Interviewer: What are we starting from?

Designer: A nanobody against a bacterial PqqD family protein. Every structure and every effect on binding here comes from a model, with no experiment behind it.

Interviewer: The target sequence is: MSDNESGTPRAKWSRSQRFRLTPAGRDAGNSYRQDIVASRAEAGRKSFDEARGAWAARLALEPTDGLYLGELLEAPRTIQEIVAALDGCGPQRSDVRPAIERLVHVRMMELVEPPPAPPAPRWRW

The starting nanobody is: QVQLQESGGGLVQPGGSLRLSCAASGTIFGLSKLGWYRQAPGKERELVASITSDGRTNYAESVEGRFTISRDNVKNTLYLQMNSLKPEDTAMYYCRDFDLLSWGQGTQVTVSS

A model of the two together, with the target as the first chain:
């Protein structure tokens, strides 16, 4: 179990596992979107970066967390779907899983129901 | 206030074509990753196509080879050329700015014989 000794439950998440926002995560994601829309109306990239930083500081989150939370506002997503959506938006592909783990730990995100258990073997002699 | 506005939807026969446009205001448009999503009745929104600020494109498997995403950063406009349309392409189509988490209000595409 050496590659799992980081204290993360990596073996627990399947590739098909979806994540959704908690109520707190939804509030945070909606506030991010509102702040960013306001910053677009006023100025360019500097105002956008400043709005994102202020939002993150206010919530004790990272600026890129707004992108992760925002991706889940419309529907639950797998990590692979989040990676694909945010490619070219700043986050590196390798950053996504650790960020989702942190956002689950701080209760901004949660798993959407575990996959159903495999059915018991049906056949017997 | 900065907004995204879709247009170009409509009713079309199978095998037909449509070109969707998404107009945006704001000084950051050329720096953002942009895309088209669609939502059929009773289904979740799905990504149809995306294009990064440096021009890399990506397509859903169901539309690859039939749809083409492009952007015009001078006109602040995103396009989706849709060819060989099928009834399963019927959906509300939404423009998205991924960096700003902005959505348009949608334009309806209906493919019906």
């Amino acid at each position: 179990m050496s590659d799992n000794e980081s204290g993360t439950p990596r073996a627990k998440w399947s590739r098909s596992q979806r994540f959704r926002l908690t109520p707190a995560g939804r509030d945070a994601g909606n506030s991010y979107r509102q702040d960013i829309v306001a910053s677009r109306a006023e100025a360019g990239r500097k105002s956008f970066d400043e709005a994102r930083g202020a939002w993150a500081a206010r919530l004790a989150l990272e600026p890129t967390d707004g992108l992760y939370l925002g991706e889940l506002l419309e529907a639950p997503r797998t990590i692979q779907e989040i990676v694909a959506a945010l490619d070219g938006c700043g986050p590196q592909r390798s950053d996504v899983r650790p960020a989702i783990e942190r956002l689950v730990h701080v209760r901004m995100m949660e798993l959407v129901e575990p996959p159903p258990a495999p059915p018991a073997p049906r056949w017997r002699w | 206030q900065v907004q995204l506005q879709e247009s170009g939807g409509g009713l079309v026969q199978p095998g037909g074509s449509l070109r969707l446009s998404c107009a945006a205001s704001g000084t950051i448009f050329g720096l953002s990753k942009l895309g088209w999503y669609r939502q059929a009745p009773g289904k979740e929104r799905e990504l149809v196509a995306s294009i990064t600020s440096d021009g890399r494109t990506n397509y859903a498997e169901s539309v690859e080879g039939r749809f083409t995403i492009s952007r015009d950063n001078v006109k602040n406009t995103l396009y989706l050329q849709m060819n060989s349309l099928k009834p399963e392409d019927t959906a509300m189509y939404y423009c998205r700015d991924f960096d700003l988490l902005s959505w348009g209000q949608g334009t309806q595409v209906t493919v019906s014989s």

How does it sit?

Designer: Numbering runs sequentially along each chain, with no antibody scheme. In the binder's CDR3, F98, L100 and L101 lie against target helices, at A85, I36/F48 and Y32/G70 respectively. Binder R96, D99 and CDR2's R56 form salt bridges with target E71, R45 and D87. In CDR1, I28 and L31 touch target F48 and R45, while K33 hydrogen-bonds to the target backbone at A84, A85 and D87.

Interviewer: Does F98Y improve the predicted fit with the target?

Designer: Yes, modelled binding improves, and this becomes the running best. Tyrosine keeps the ring against target A85, and binder D99 gains contact with target F48. The added hydroxyl has no evident partner, so the reason is uncertain.

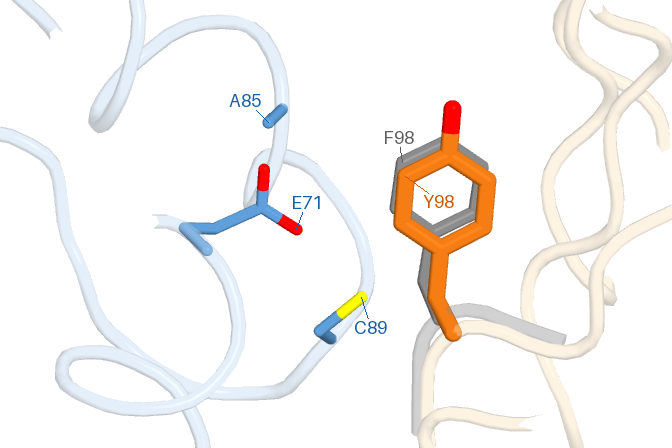
F98Y near target E71, A85 and C89, with the old side chain gray, the new one orange and target residues blue. Only one of the repeated predictions is pictured each time, with dashes for its possible hydrogen bonds; only those that persist from model to model count as bonds in the text.

Interviewer: Is predicted binding enhanced by the Y98K variant?

Designer: No, greatly diminished. The model cannot place the binder reliably. A flexible, charged chain is probably a poor replacement for a ring resting on target A85's methyl group.

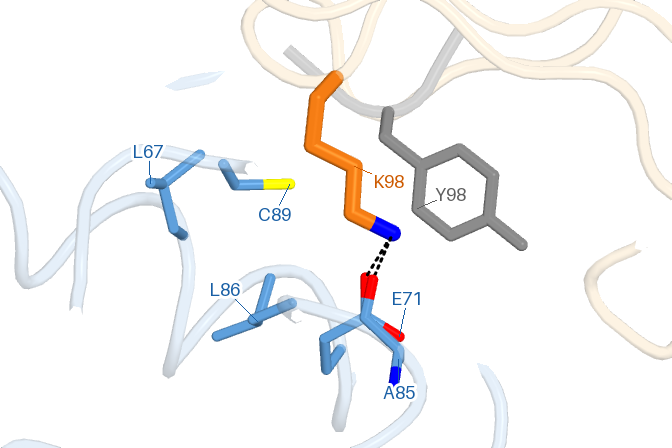
Y98K with target L67, E71, A85, L86 and C89.

Interviewer: Tell me if Y98H compromises binding.

Designer: Yes, severely, in the prediction. No dependable pose emerges. Histidine is aromatic, but perhaps too small and polar to cover target A85 as tyrosine does.

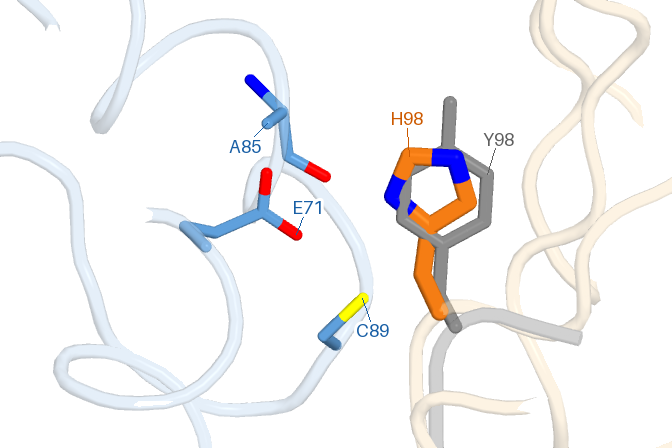
Y98H beside target E71, A85 and C89.

Interviewer: Is the computed effect of Y98R on affinity enhancing, neutral or detrimental?

Designer: Strongly detrimental. The docking again becomes uncertain. As with lysine, I infer that positive charge suits this patch poorly, despite target E71 nearby. We keep Y98.

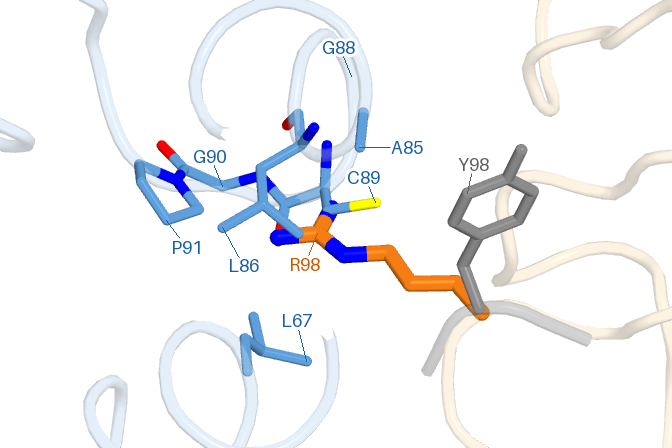
Y98R laid onto the earlier pose, with target L67, A85, L86, G88, C89, G90 and P91.

Interviewer: Does L101A, also in CDR3, improve complementarity?

Designer: No, predicted binding is about unchanged, so leucine stays. Alanine gives up packing against target Y32, R33 and G70 but makes a backbone hydrogen bond to R33. Leucine's bulk seems dispensable.

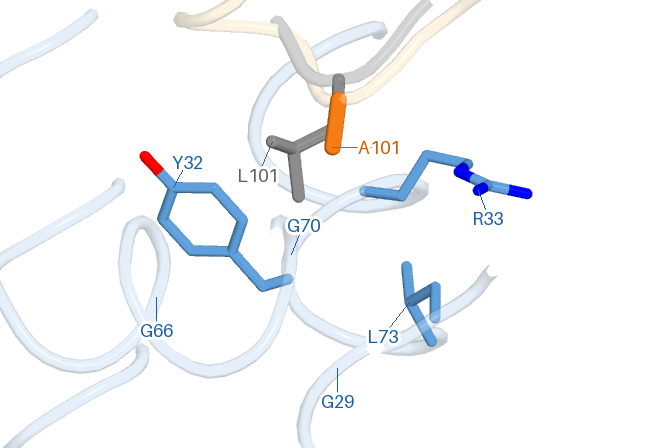
L101A among target G29, Y32, R33, G66, G70 and L73.

Interviewer: Would D99P be expected to enhance binding?

Designer: No, to diminish it. Aspartate rests against target F48, whereas the proline variant has no trustworthy pose. Proline restricts the backbone and removes its amide hydrogen, which may disturb CDR3.

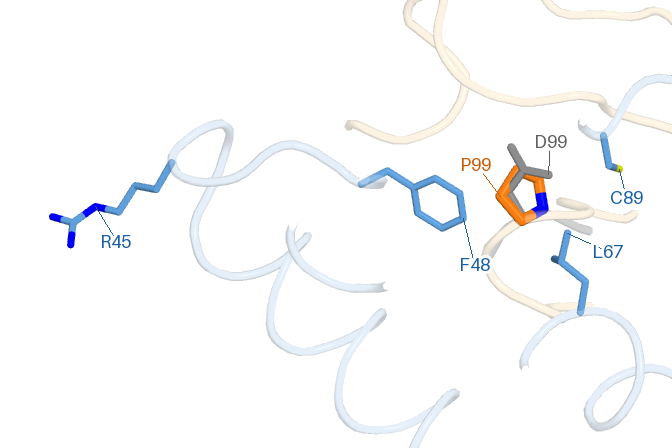
D99P near target R45, F48, L67 and C89.

Interviewer: Does I28D, in CDR1, compromise binding?

Designer: No, modelled binding is intact, though no better, so I28 stays. Aspartate leaves target F48 and only grazes R40, and binder L31 loses target R45. Meanwhile binder V2 meets target A41, and binder D97 forms a salt bridge with target R40, plausibly compensating.

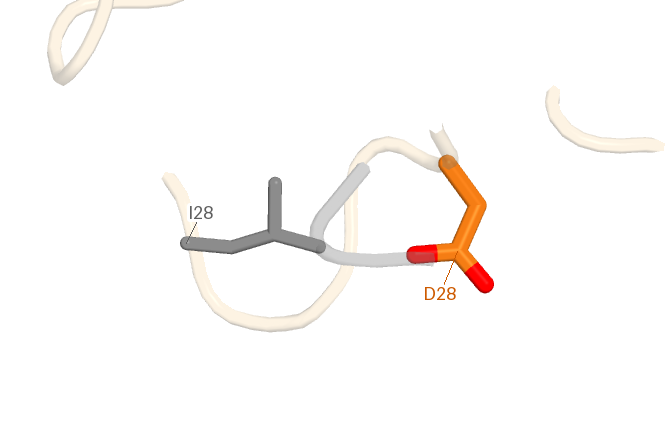
I28D, with the old binder laid onto the new pose and no target residue close enough to draw.

Interviewer: How would you classify Y98W?

Designer: Detrimental to predicted affinity. Tyrosine's packing on target A85 gives way to an uncertain pose. Tryptophan may be too broad, suggesting that ring size matters as well as polarity.

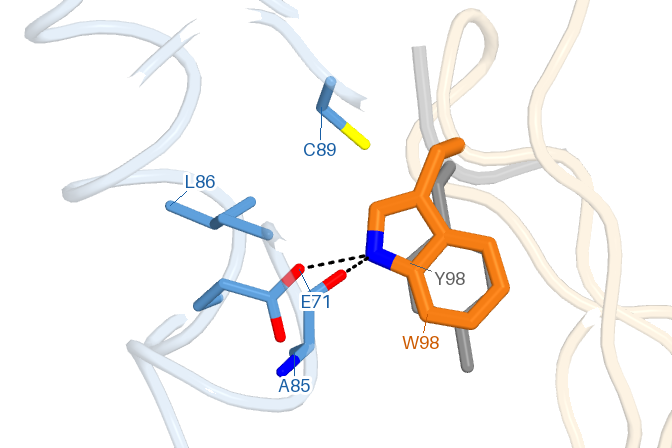
Y98W with target E71, A85, L86 and C89.

Interviewer: Does T27V make a better match with the target?

Designer: No, computed binding worsens. This CDR1 threonine hydrogen-bonds to the backbone of target G44, in a loop. Valine is similar in shape but lacks the hydroxyl, and leans on target R40 instead, apparently a poor trade.

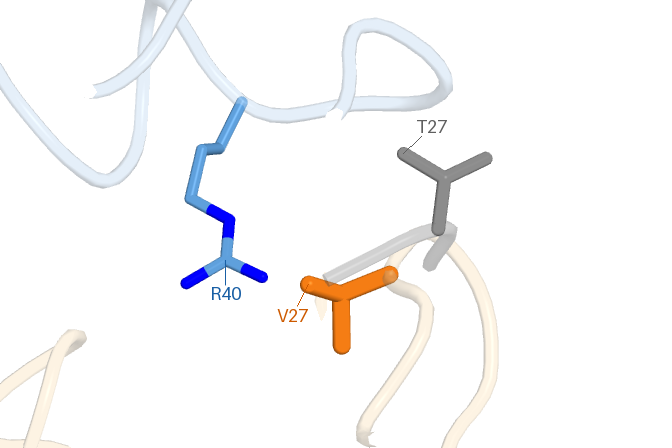
T27V near target R40, with the old binder laid onto the new pose.

Interviewer: Is binding enhanced by L101T?

Designer: Yes, the prediction improves, and this is now the running best. Threonine retains leucine's contact with target Y32 and G70, and trades packing on R33 for a backbone hydrogen bond. Alanine makes that bond too, so combining it with packing may be what helps. Elsewhere, binder framework E44 gains a salt bridge with target R18, while binder D99 loses target F48.

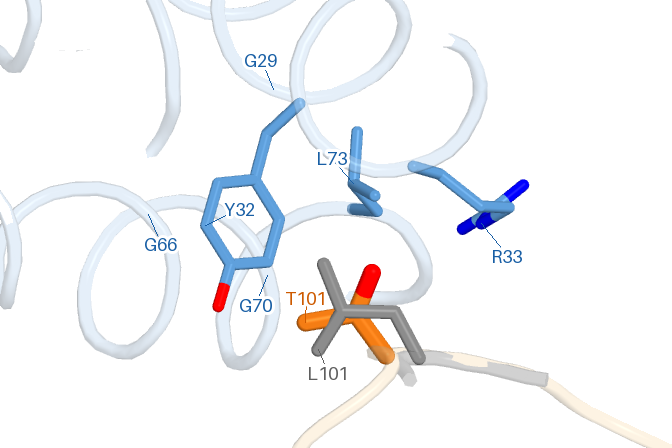
L101T among target G29, Y32, R33, G66, G70 and L73.

Interviewer: Tell me whether R56P, in CDR2, harms binding.

Designer: Yes, it is predicted to. The salt bridge with target D87 disappears, proline finds no lasting contact, and the pose shifts. Binder I28, K33 and R96 gain hydrogen bonds involving the backbone at target R40, G88 and A85, respectively, but I28 loses target G44 and F48, and binder Q1 loses V37. Either the missing charge or proline's rigidity could be responsible.

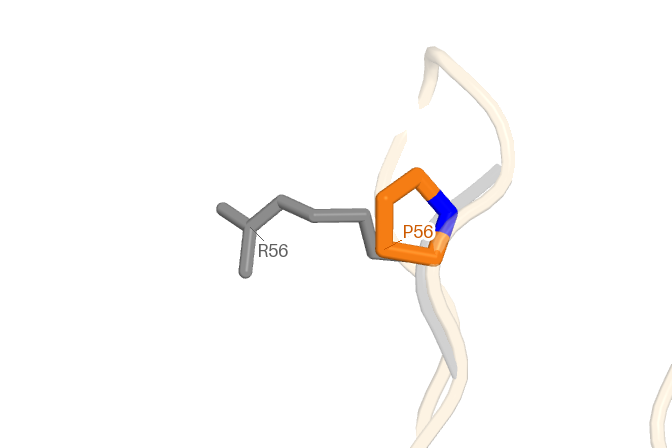
R56P, with the old binder laid onto the new pose and no target residue within drawing range.

Interviewer: Is I28L enhancing, neutral or detrimental?

Designer: Neutral in the model, so it isn't kept. Leucine still touches target F48 and exchanges G44 for R45, while binder D99 loses a backbone hydrogen bond to target Y32. Together with the aspartate result, this suggests a tolerant position.

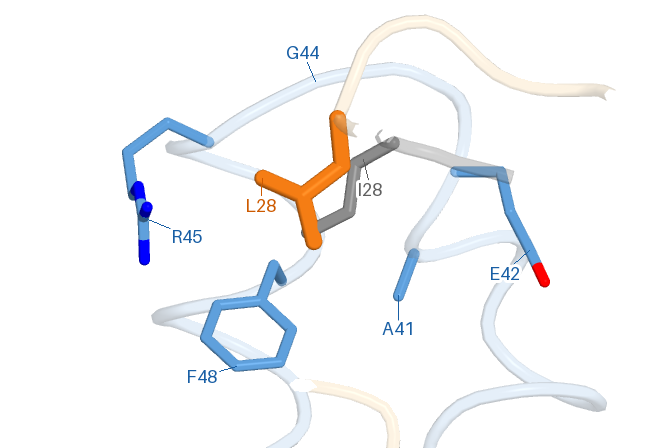
I28L beside target A41, E42, G44, R45 and F48.

Interviewer: Does R96G, in CDR3, improve complementarity?

Designer: No, predicted binding is much worse. Glycine removes the side chain that pairs with target E71, and no convincing pose remains. That salt bridge probably anchors the loop, although glycine's flexibility may also hurt.

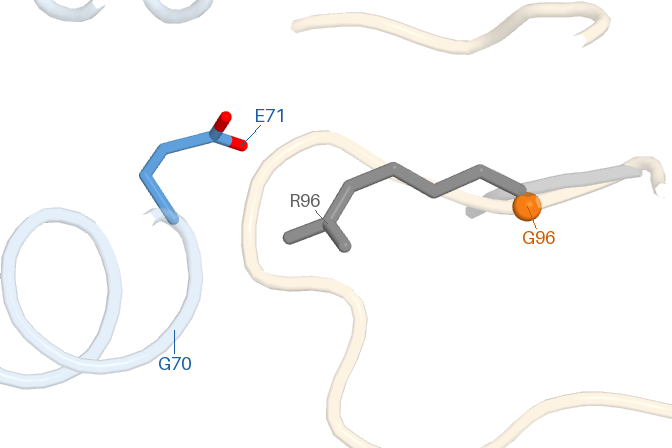
R96G laid onto the earlier pose, with target G70 and E71.

Interviewer: Is modelled binding enhanced by D99M?

Designer: Yes, greatly, making this the running best. Methionine keeps the backbone hydrogen bond to target Y32, gives up the salt bridge with R45, and packs against F48, L67 and C89. Binder Q1 also loses target V37. A long, flexible, nonpolar chain seems to fill this hydrophobic patch, repaying the lost charge pair.

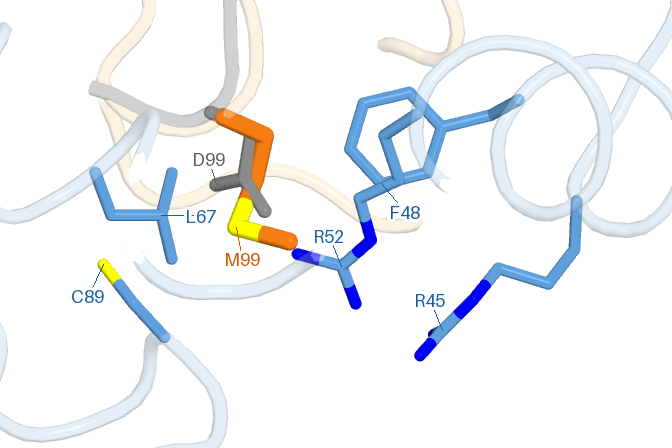
D99M among target R45, F48, R52, L67 and C89.

Interviewer: With M99 in place, does going back with Y98F compromise binding?

Designer: Yes, computed binding weakens. Phenylalanine still contacts target A85 and C89 and adds E71, so the contacts don't explain the drop. Tyrosine's hydroxyl is favored in both backgrounds, and we keep it.

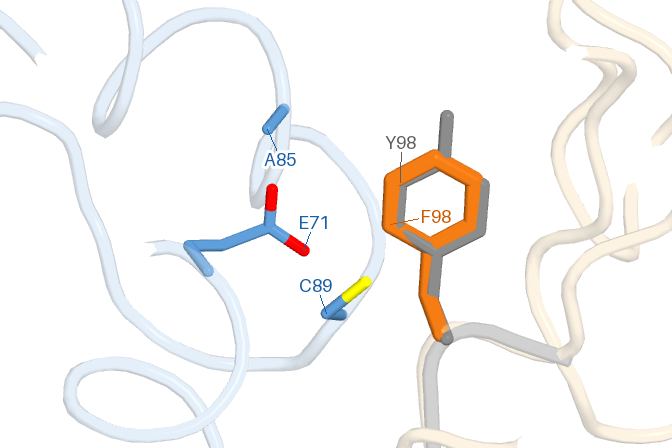
Y98F beside target E71, A85 and C89.

Interviewer: How does T52H, in CDR2, affect predicted affinity?

Designer: It is detrimental. Threonine only brushes target D87 and G88. Histidine packs against D87 and hydrogen-bonds to its backbone, and binder T101 gains target L67. Those additions don't account for the decline, but they show that extra contacts need not mean a better design.

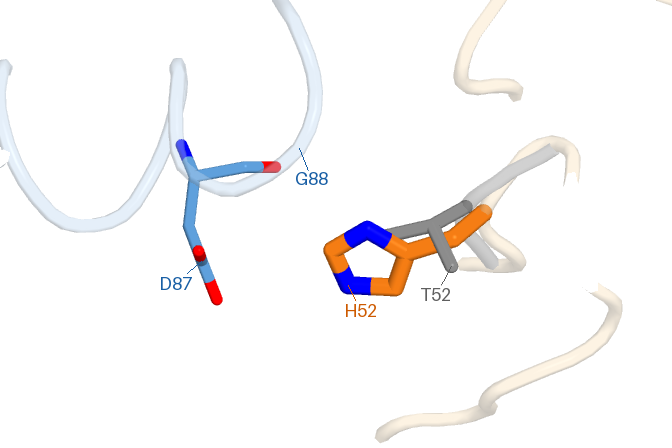
T52H near target D87 and G88.

Interviewer: Which design comes out best overall?

Designer: The one carrying the substitutions F98Y, D99M and L101T. Its modelled interface is confident, and its predicted binding is far better than at the start.

Its sequence is: QVQLQESGGGLVQPGGSLRLSCAASGTIFGLSKLGWYRQAPGKERELVASITSDGRTNYAESVEGRFTISRDNVKNTLYLQMNSLKPEDTAMYYCRDYMLTSWGQGTQVTVSS

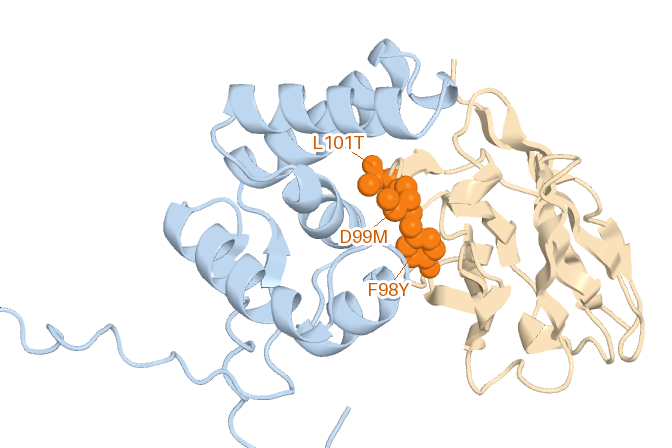
The final complex, with the target pale blue, the binder pale orange and side chains that differ from the start as orange spheres.

Interviewer: So what does this target want from a binder?

Designer: The predictions favor a CDR3 that packs closely against its helices, with positive charges alongside. That means a long nonpolar side chain at binder position 99 for target F48, L67 and C89, tyrosine at 98 over target A85 and C89, and a compact threonine at 101 against target Y32 and G70. They also favor keeping binder R96 for target E71, R56 for target D87, and the hydroxyl of binder T27. Binder K33 and L100 keep their contacts, but no variant tests them, and position 28 looks forgiving.

The model disfavors positive charge, histidine or tryptophan at binder position 98, proline at 56 or 99, glycine at 96, and histidine at 52.